The target was a U3 small nucleolar RNA-associated protein 6 N-terminal domain-containing protein from Mesangiospermae.

Target sequence: MADVVQYRLEKTLIELEDLERKGIFSRAELAEIVKKRRKFEYSLKRPSPLKQDYLTFIDYEKHLHQLRCLRARSIARELKESGTKKRLKKSVSDDAGILRILGIFRLAVMRFKGDIDLWFRYLEFCREHGHGRMKKV

Starting nanobody, numbered sequentially along the chain: QVQLAESGGGLVQPGGSLRLSCSASGGISSIEIVGWYRQAPGKQRELVASIYIRDSTITNYADSVKGRFTISRDNVEKRVYLEMNNLKPEDTAVYYCNALKSVTSYWGQGTQVTVSS

Predicted starting complex, target first:
């Protein structure tokens, strides 16, 4: 029987496979992403994870999101120049980077509830990238 | 494996300009994205600007710097620049060069930019 962590890992693999189908990441790159994400997830499962563990994970996911967006933009331009009507379909992977970062932020503020600076960073990220989407407690 | 070197930081009055430079060991041709990030004390590091090396027309800017900062690359020396104009006190931070070689990120040591009246 799969637990909640196992379901999240499986959903993540589906998103990564979509990115491979779109040509955004190679299989070798996906393997590295999975390895890094697993390492970060284990660091957060320790009895006393540090605030920095969450921030480092967030930084990593921000870099992946930036790379995904730029590669997707490049692919879209190539499809347009080839004269094909085919375009990248909107899919679960299109929003996944921002949603994943928001998820890590939520875990961080729940762990460090009294950290006002961390809450401010979370809310600013929501405002900048989530536009009217996420409201904190 | 990739070593980054930043230069061009310093102290400048509000309204002034600075040009940051980032170089990579072995040049930037093996790198896909170069980004400039900044971190003020007590704040999280934030993206300022980024450039796709294979097509330098693909750039992104933080809203707070649009129209004032320009990221570009050198065709010959394989450097990336951040031109910072009309600097404001809130631009004060350590600025870091970041290079994405595939999905692996490398960071420079940072260069201090201080904007003070």
């Amino acid at each position: 029987m799969a637990d909640v962590v196992q379901y999240r890992l499986e959903k993540t693999l589906i998103e990564l496979e979509d990115l491979e189908r779109k040509g955004i990441f190679s299989r070798a790159e996906l393997a590295e992403i999975v390895k890094k994400r697993r390492k970060f997830e284990y660091s957060l499962k320790r009895p006393s994870p540090l605030k920095q563990d969450y921030l480092t994970f967030i930084d990593y996911e921000k870099h992946l999101h930036q790379l995904r967006c730029l590669r997707a933009r490049s692919i879209a331009r190539e499809l347009k120049e080839s004269g094909t009507k085919k375009r990248l379909k909107k899919s679960v992977s299109d929003d996944a980077g921002i949603l994943r970062i928001l998820g890590i932020f939520r875990l961080a503020v729940m762990r460090f509830k009294g950290d006002i600076d961390l809450w401010f960073r979370y809310l600013e990220f929501c405002r900048e990238h989530g536009h009217g989407r996420m409201k904190k407690v | 494996q990739v070593q980054l070197a930043e230069s061009g930081g310093g102290l400048v009055q509000p309204g002034g300009s600075l040009r940051l430079s980032c170089s990579a060991s072995g040049g930037i041709s093996s790198i896909e994205i170069v980004g400039w990030y900044r971190q003020a004390p007590g704040k999280q590091r934030e993206l300022v600007a980024s450039i796709y090396i294979r097509d330098s027309t693909i750039t992104n800017y933080a809203d707070s710097v649009k129209g004032r900062f320009t990221i570009s690359r050198d065709n010959v020396e394989k450097r990336v620049y951040l031109e910072m104009n009309n600097l404001k006190p809130e631009d004060t931070a350590v600025y870091y060069c970041n290079a994405l070689k595939s999905v692996t990120s490398y960071w420079g040591q940072g260069t201090q930019v201080t904007v003070s009246s």

Structures and binding outcomes alike came from computation, and nothing was measured.

The first candidate, with Asn98→Thr in the binder's CDR3, was predicted to bind less avidly than the starting design, which served as the current lead. Asn98 had only grazed the target's His63, and threonine made no steady contact at all. The binder's Asn60 gained a hydrogen bond to target Gln66, so the contacts did little to explain the decline.

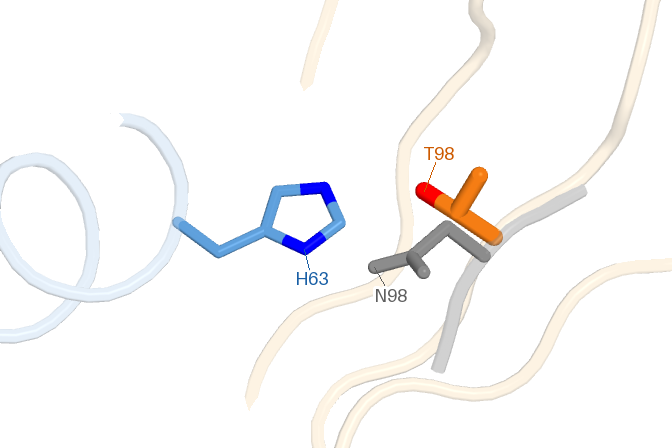
Asn98→Thr near target His63, with the old side chain gray, the new one orange and target residues blue. Only one of the repeated predictions is pictured each time, with dashes for its possible hydrogen bonds; the text goes by what most predictions agree on, which may be fewer bonds.

Glu32→Lys in CDR1 and Leu100→Asp in CDR3 were evaluated together and greatly hurt predicted binding. The binder's Glu32 had formed a salt bridge with target Arg71, while its Leu100 had rested against target His63 and Leu67. The candidate could not be placed reliably on the target. Either a positive charge facing arginine or a carboxylate against leucine could have been responsible.

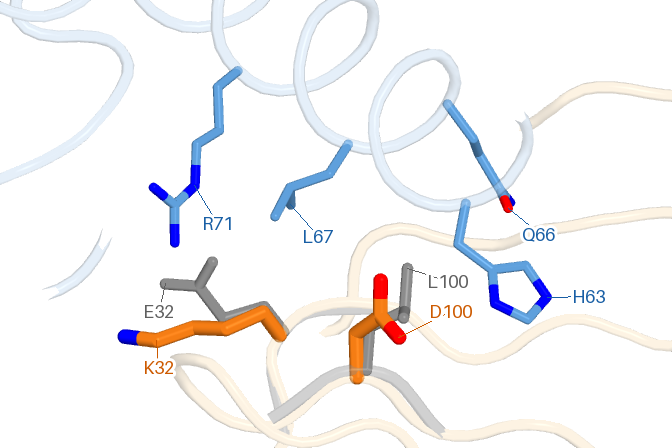
Glu32→Lys and Leu100→Asp overlaid on the earlier pose, with target His63, Gln66, Leu67 and Arg71.

Following Ser102→Gln in CDR3, the modelled complex showed impaired binding. The serine had hydrogen-bonded to target Glu29, whereas glutamine only brushed the target's Glu29, Leu67 and Arg71. Glutamine can donate hydrogen bonds too, but its longer side chain apparently did not suit the spacing.

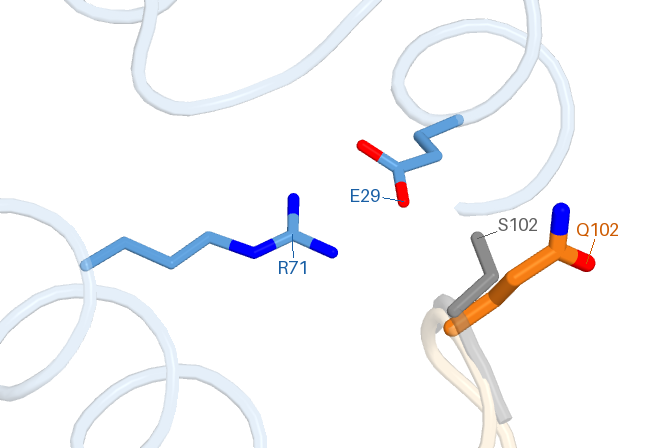
Ser102→Gln with target Glu29 and Arg71.

The candidate combining Thr59→Asp in CDR2 with Leu100→His was predicted to engage the target about as strongly as the current lead, and was not adopted. Binder position 59 kept its hydrogen bond to target Arg73, a backbone interaction that needs no particular side chain. The new histidine still lay against target His63, although it no longer reached Leu67.

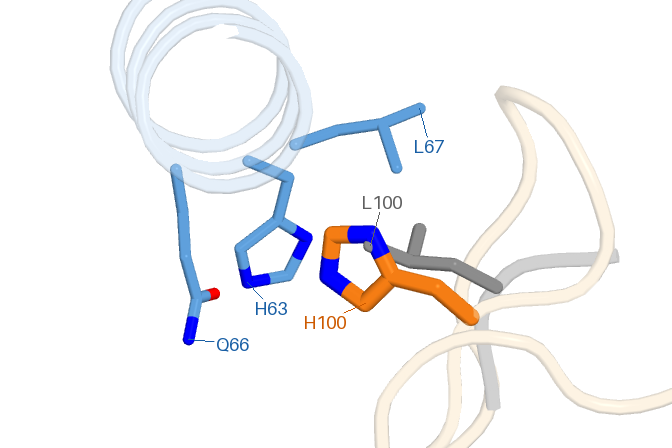
Leu100→His with target His63, Gln66 and Leu67.

After Asn98→Leu and Val103→Ile, both in CDR3, the binder was expected to bind more loosely. Leucine made firmer contact with target His63 than asparagine had, and isoleucine touched the same target residues as valine: Phe25, Glu29, Glu32, Ile33 and Leu64. Nothing obvious was lost, and the decline could not be assigned to either mutation.

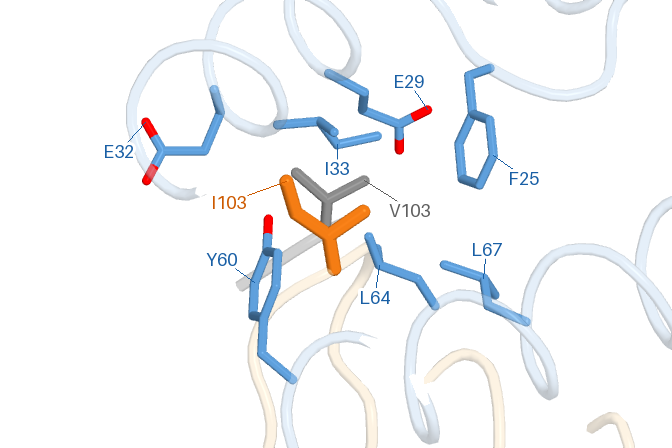
Val103→Ile among target Phe25, Glu29, Glu32, Ile33, Tyr60, Leu64 and Leu67.

The binder with Val103→Arg was predicted to bind far less avidly than the current lead, and no dependable pose emerged. Valine had nestled against the target's Phe25, Ile33 and Leu64. Although target Glu29 and Glu32 bordered the site, a long, charged side chain was probably a poor match for its greasy interior.

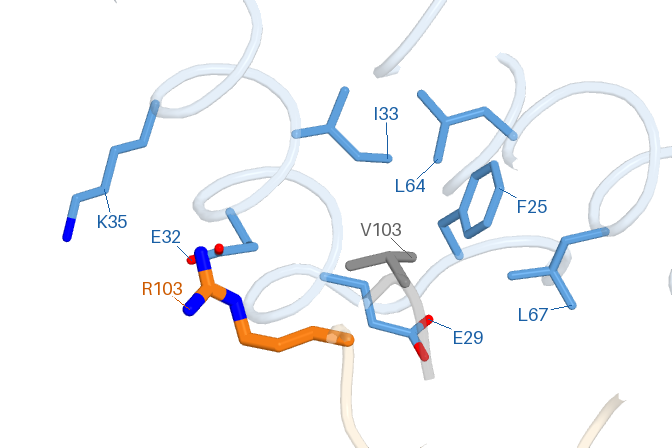
Val103→Arg overlaid on the earlier pose, with target Phe25, Glu29, Glu32, Ile33, Lys35, Leu64 and Leu67.

Evaluated next was the binder's Glu32→Gln, which hurt predicted binding. Glutamine settled against target Leu67, but the salt bridge to Arg71 was gone. Because the two side chains are nearly the same size, this suggested that the attraction to Arg71 was worth more than relief from the like charge of nearby target Glu29.

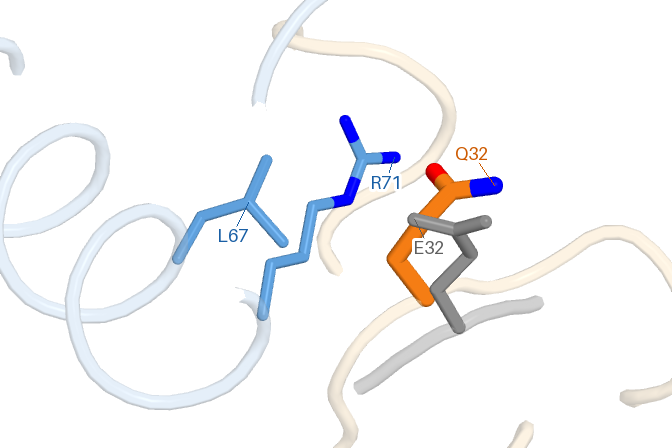
Binder Glu32→Gln with target Leu67 and Arg71.

Following Asp55→Trp in CDR2, the modelled complex showed essentially unchanged binding, and the current lead stayed. A salt bridge to target Arg77 gave way to packing against Ser74 and Arg77. Among other shifts, the binder's Tyr52 gained a hydrogen bond to target Ser74, while its Trp107 lost contact with His63. Gains and losses seemed to cancel.

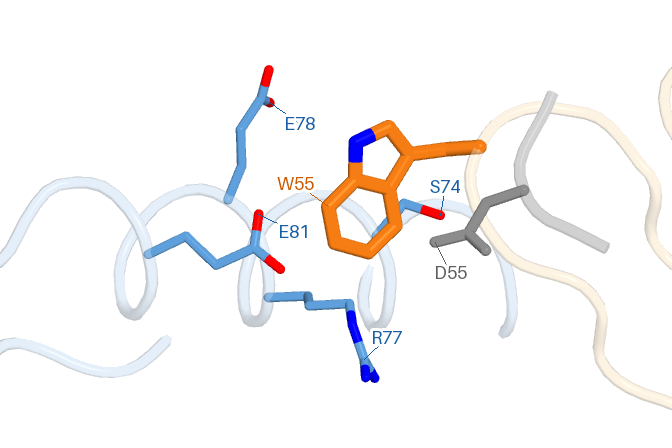
Asp55→Trp with target Ser74, Arg77, Glu78 and Glu81.

The Ile33→Val variant, altered in the binder's CDR1, was computed to engage the target more strongly and became the current lead. Isoleucine had touched target Gln66, Leu67 and Leu70, whereas valine touched only Leu70. The contacts alone did not explain the gain, though removing one carbon may have eased crowding against the target helix.

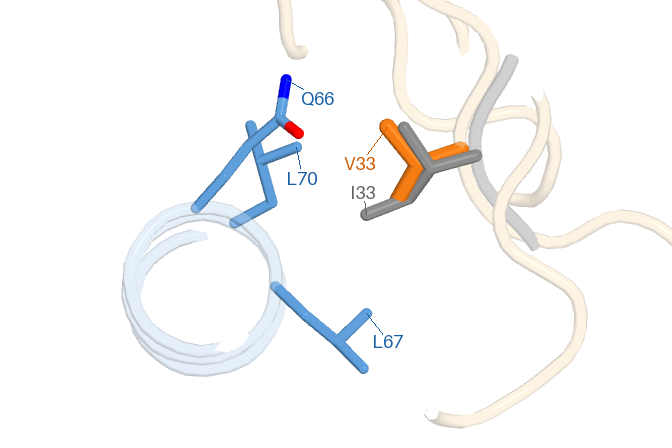
Binder Ile33→Val with target Gln66, Leu67 and Leu70.

After Glu32→Asp and, in CDR3, Ser105→Glu, the binder was expected to bind more loosely than the Val33 lead. Aspartate kept the salt bridge to target Arg71, and Glu105 kept serine's hydrogen bond and packing with target His63. Contacts shifted elsewhere, with binder Val33 leaving target Leu70 and binder Trp107 leaving His63. This candidate alone could not show which mutation was costly.

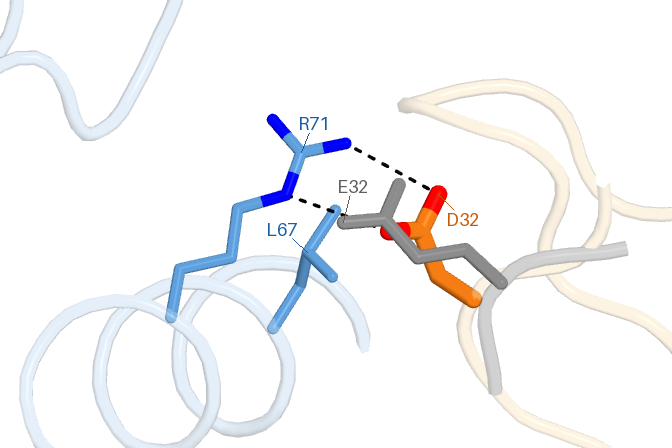
Binder Glu32→Asp, one of the paired mutations, with target Leu67 and Arg71.

With Thr57→Ser in CDR2, the binder was predicted to bind about as avidly as the current lead, so threonine was retained. Both side chains carry a hydroxyl, and both residues hydrogen-bonded to target Arg77. Threonine's extra methyl group evidently contributed little.

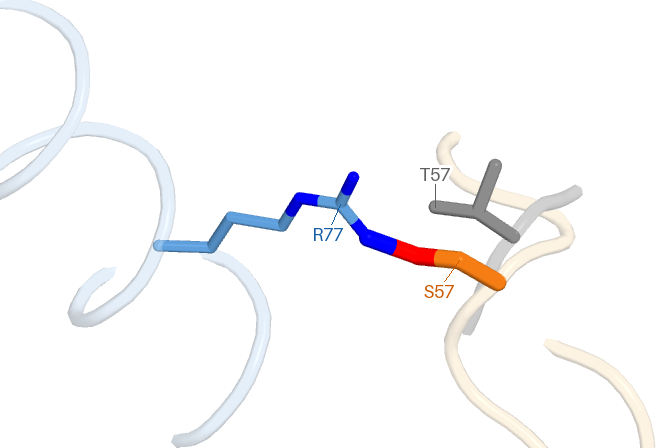
Thr57→Ser with target Arg77.

Val103→Phe, when evaluated, hurt predicted binding. The ring reached target Tyr60 and Leu67 and kept most of valine's partners, but lost target Glu32. The neighboring binder residue Ser102 also lost its hydrogen bond to target Glu29, and Trp107 came away from target His63. The extra bulk may have displaced CDR3, consistent with the other candidates that enlarged this position.

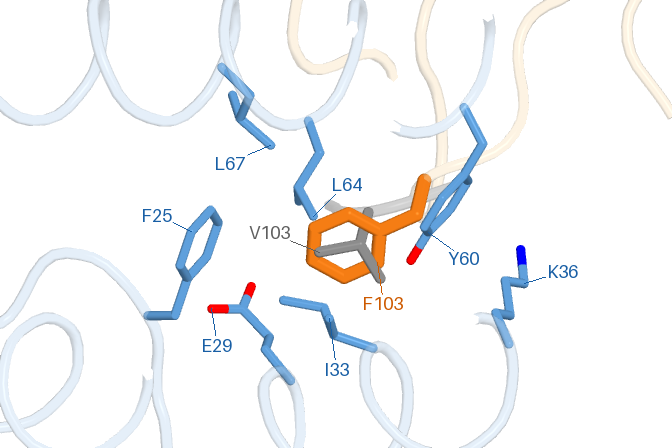
Val103→Phe among target Phe25, Glu29, Ile33, Lys36, Tyr60, Leu64 and Leu67.

Following the binder's Glu32→Ile, predicted binding was severely impaired, and the complex had no trustworthy arrangement. Glutamate had both packed against target Leu67 and Arg71 and paired with the arginine's charge. Isoleucine could offer only packing, and its branched, nonpolar shape probably suited the site even less than glutamine had.

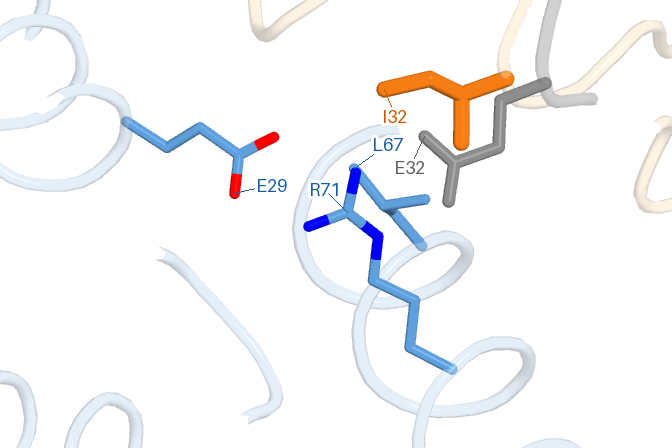
Binder Glu32→Ile overlaid on the earlier pose, with target Glu29, Leu67 and Arg71.

The Ser102→His candidate was computed to engage the target less strongly than the current lead. Serine's hydrogen bond to target Glu29 disappeared, and the ring barely met the target's Glu29 and Leu67. Together with the glutamine result, this suggested that the position favored a small side chain.

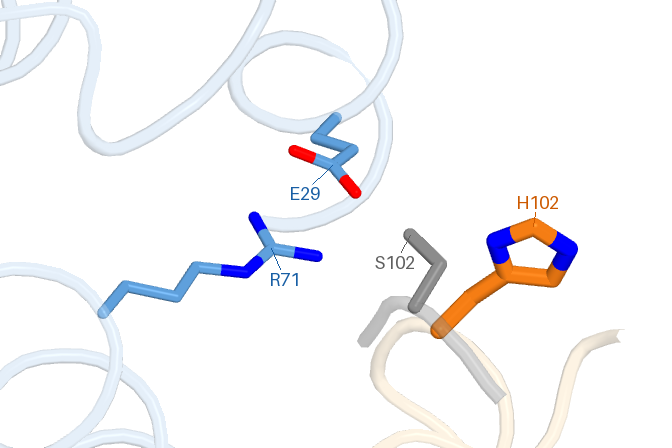
Ser102→His with target Glu29 and Arg71.

After Glu32→Asp on its own, the binder was expected to bind more tightly, and this candidate became the current lead. The shorter acid kept the salt bridge to target Arg71 and the packing on Leu67, perhaps holding the charge with less flexibility. Binder Ser102 gained packing against target Glu29, although Tyr37 and Ser50 lost hydrogen bonds to target His63 and Gln66, respectively. The result also pointed to Ser105→Glu as the liability in the earlier pair.

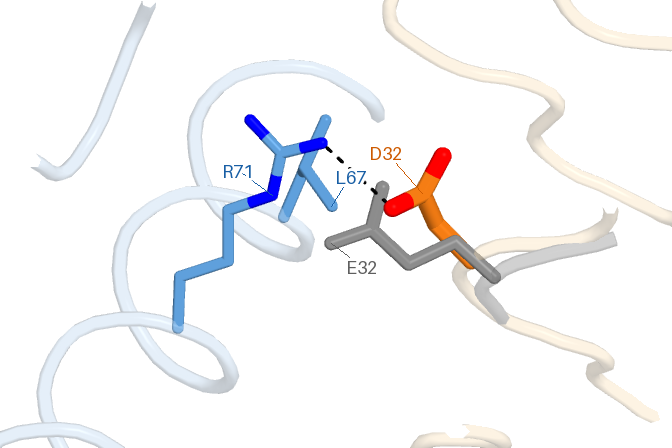
Binder Glu32→Asp alone, with target Leu67 and Arg71.

The binder with Leu100→Ile and Ser105→Pro was predicted to bind more avidly than the current lead, and both mutations were carried forward. Isoleucine touched target His63 and Leu67, where leucine in the preceding lead had reached only His63. Proline gave up serine's hydrogen bond but lay against target Tyr60 and His63, and may have stiffened CDR3. Among other shifts, binder Ser50 regained its bond to target Gln66, while Ser102 lost its own to Glu29. Better nonpolar packing was a plausible cause, but neither mutation could be credited separately.

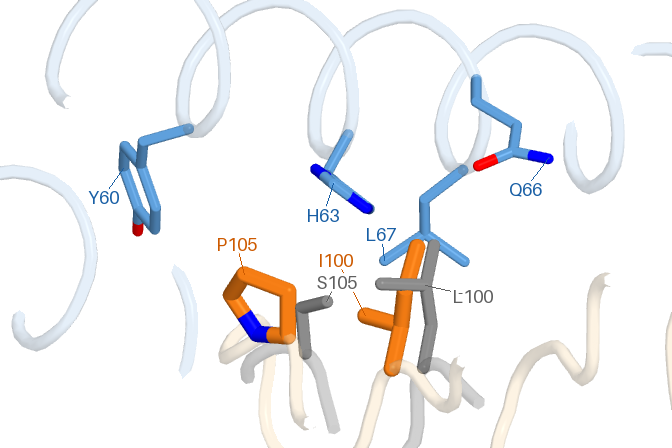
Leu100→Ile and Ser105→Pro with target Tyr60, His63, Gln66 and Leu67.

Thr104→Phe in CDR3 neither helped nor hurt predicted binding appreciably, and was not kept. Threonine's hydrogen bond to target Lys36 was exchanged for packing against the target's Glu32, Lys36 and Tyr60, while binder Val103 lost contact with target Glu32. The larger contact surface apparently only made up for what was surrendered.

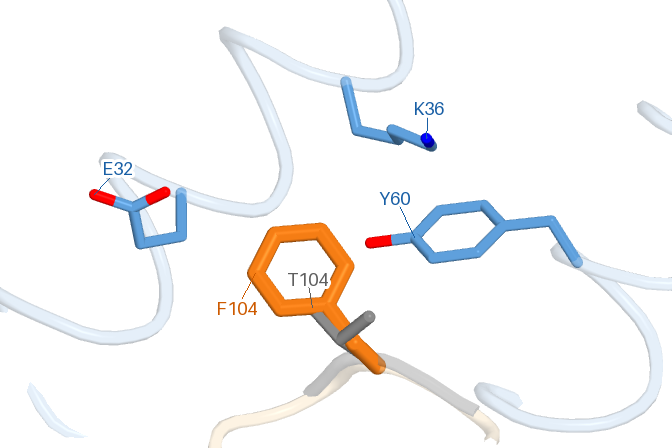
Thr104→Phe with target Glu32, Lys36 and Tyr60.

The best design overall carried Glu32→Asp, Ile33→Val, Leu100→Ile and Ser105→Pro. It was predicted to bind far better than the starting nanobody, and its interface was modelled with confidence.

Final sequence: QVQLAESGGGLVQPGGSLRLSCSASGGISSIDVVGWYRQAPGKQRELVASIYIRDSTITNYADSVKGRFTISRDNVEKRVYLEMNNLKPEDTAVYYCNAIKSVTPYWGQGTQVTVSS

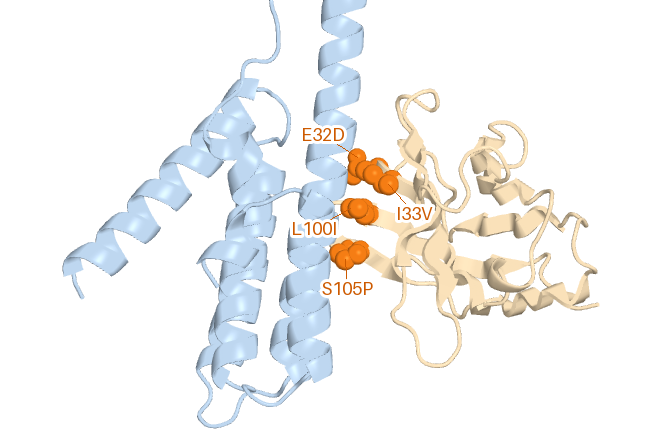
The final complex, with the target pale blue, the binder pale orange and side chains that differ from the start as orange spheres.

For this largely helical site, the predictions favored compact side chains and one well-placed negative charge. That charge belonged at binder position 32, facing target Arg71, with aspartate preferred to glutamate. Valine suited binder position 103, against the target's Phe25 and Ile33, and also position 33, against target Leu67 and Leu70. Ile100 and Pro105 were favored as a pair along target Tyr60, His63 and Leu67. Serine was preferred at 102, even though its hydrogen bond did not persist, and asparagine was worth keeping at 98, where it ultimately hydrogen-bonded to target His63.

The CDR2 contacts with target Arg73 and Arg77 appeared more tolerant, as did binder position 104, but the substitutions tried there brought no predicted gain. The predictions argued against removing the acid at binder position 32, putting bulk or positive charge at 103, enlarging 102, or placing glutamate at 105. Throughout, how well a side chain fitted seemed to matter more than how many target residues it touched.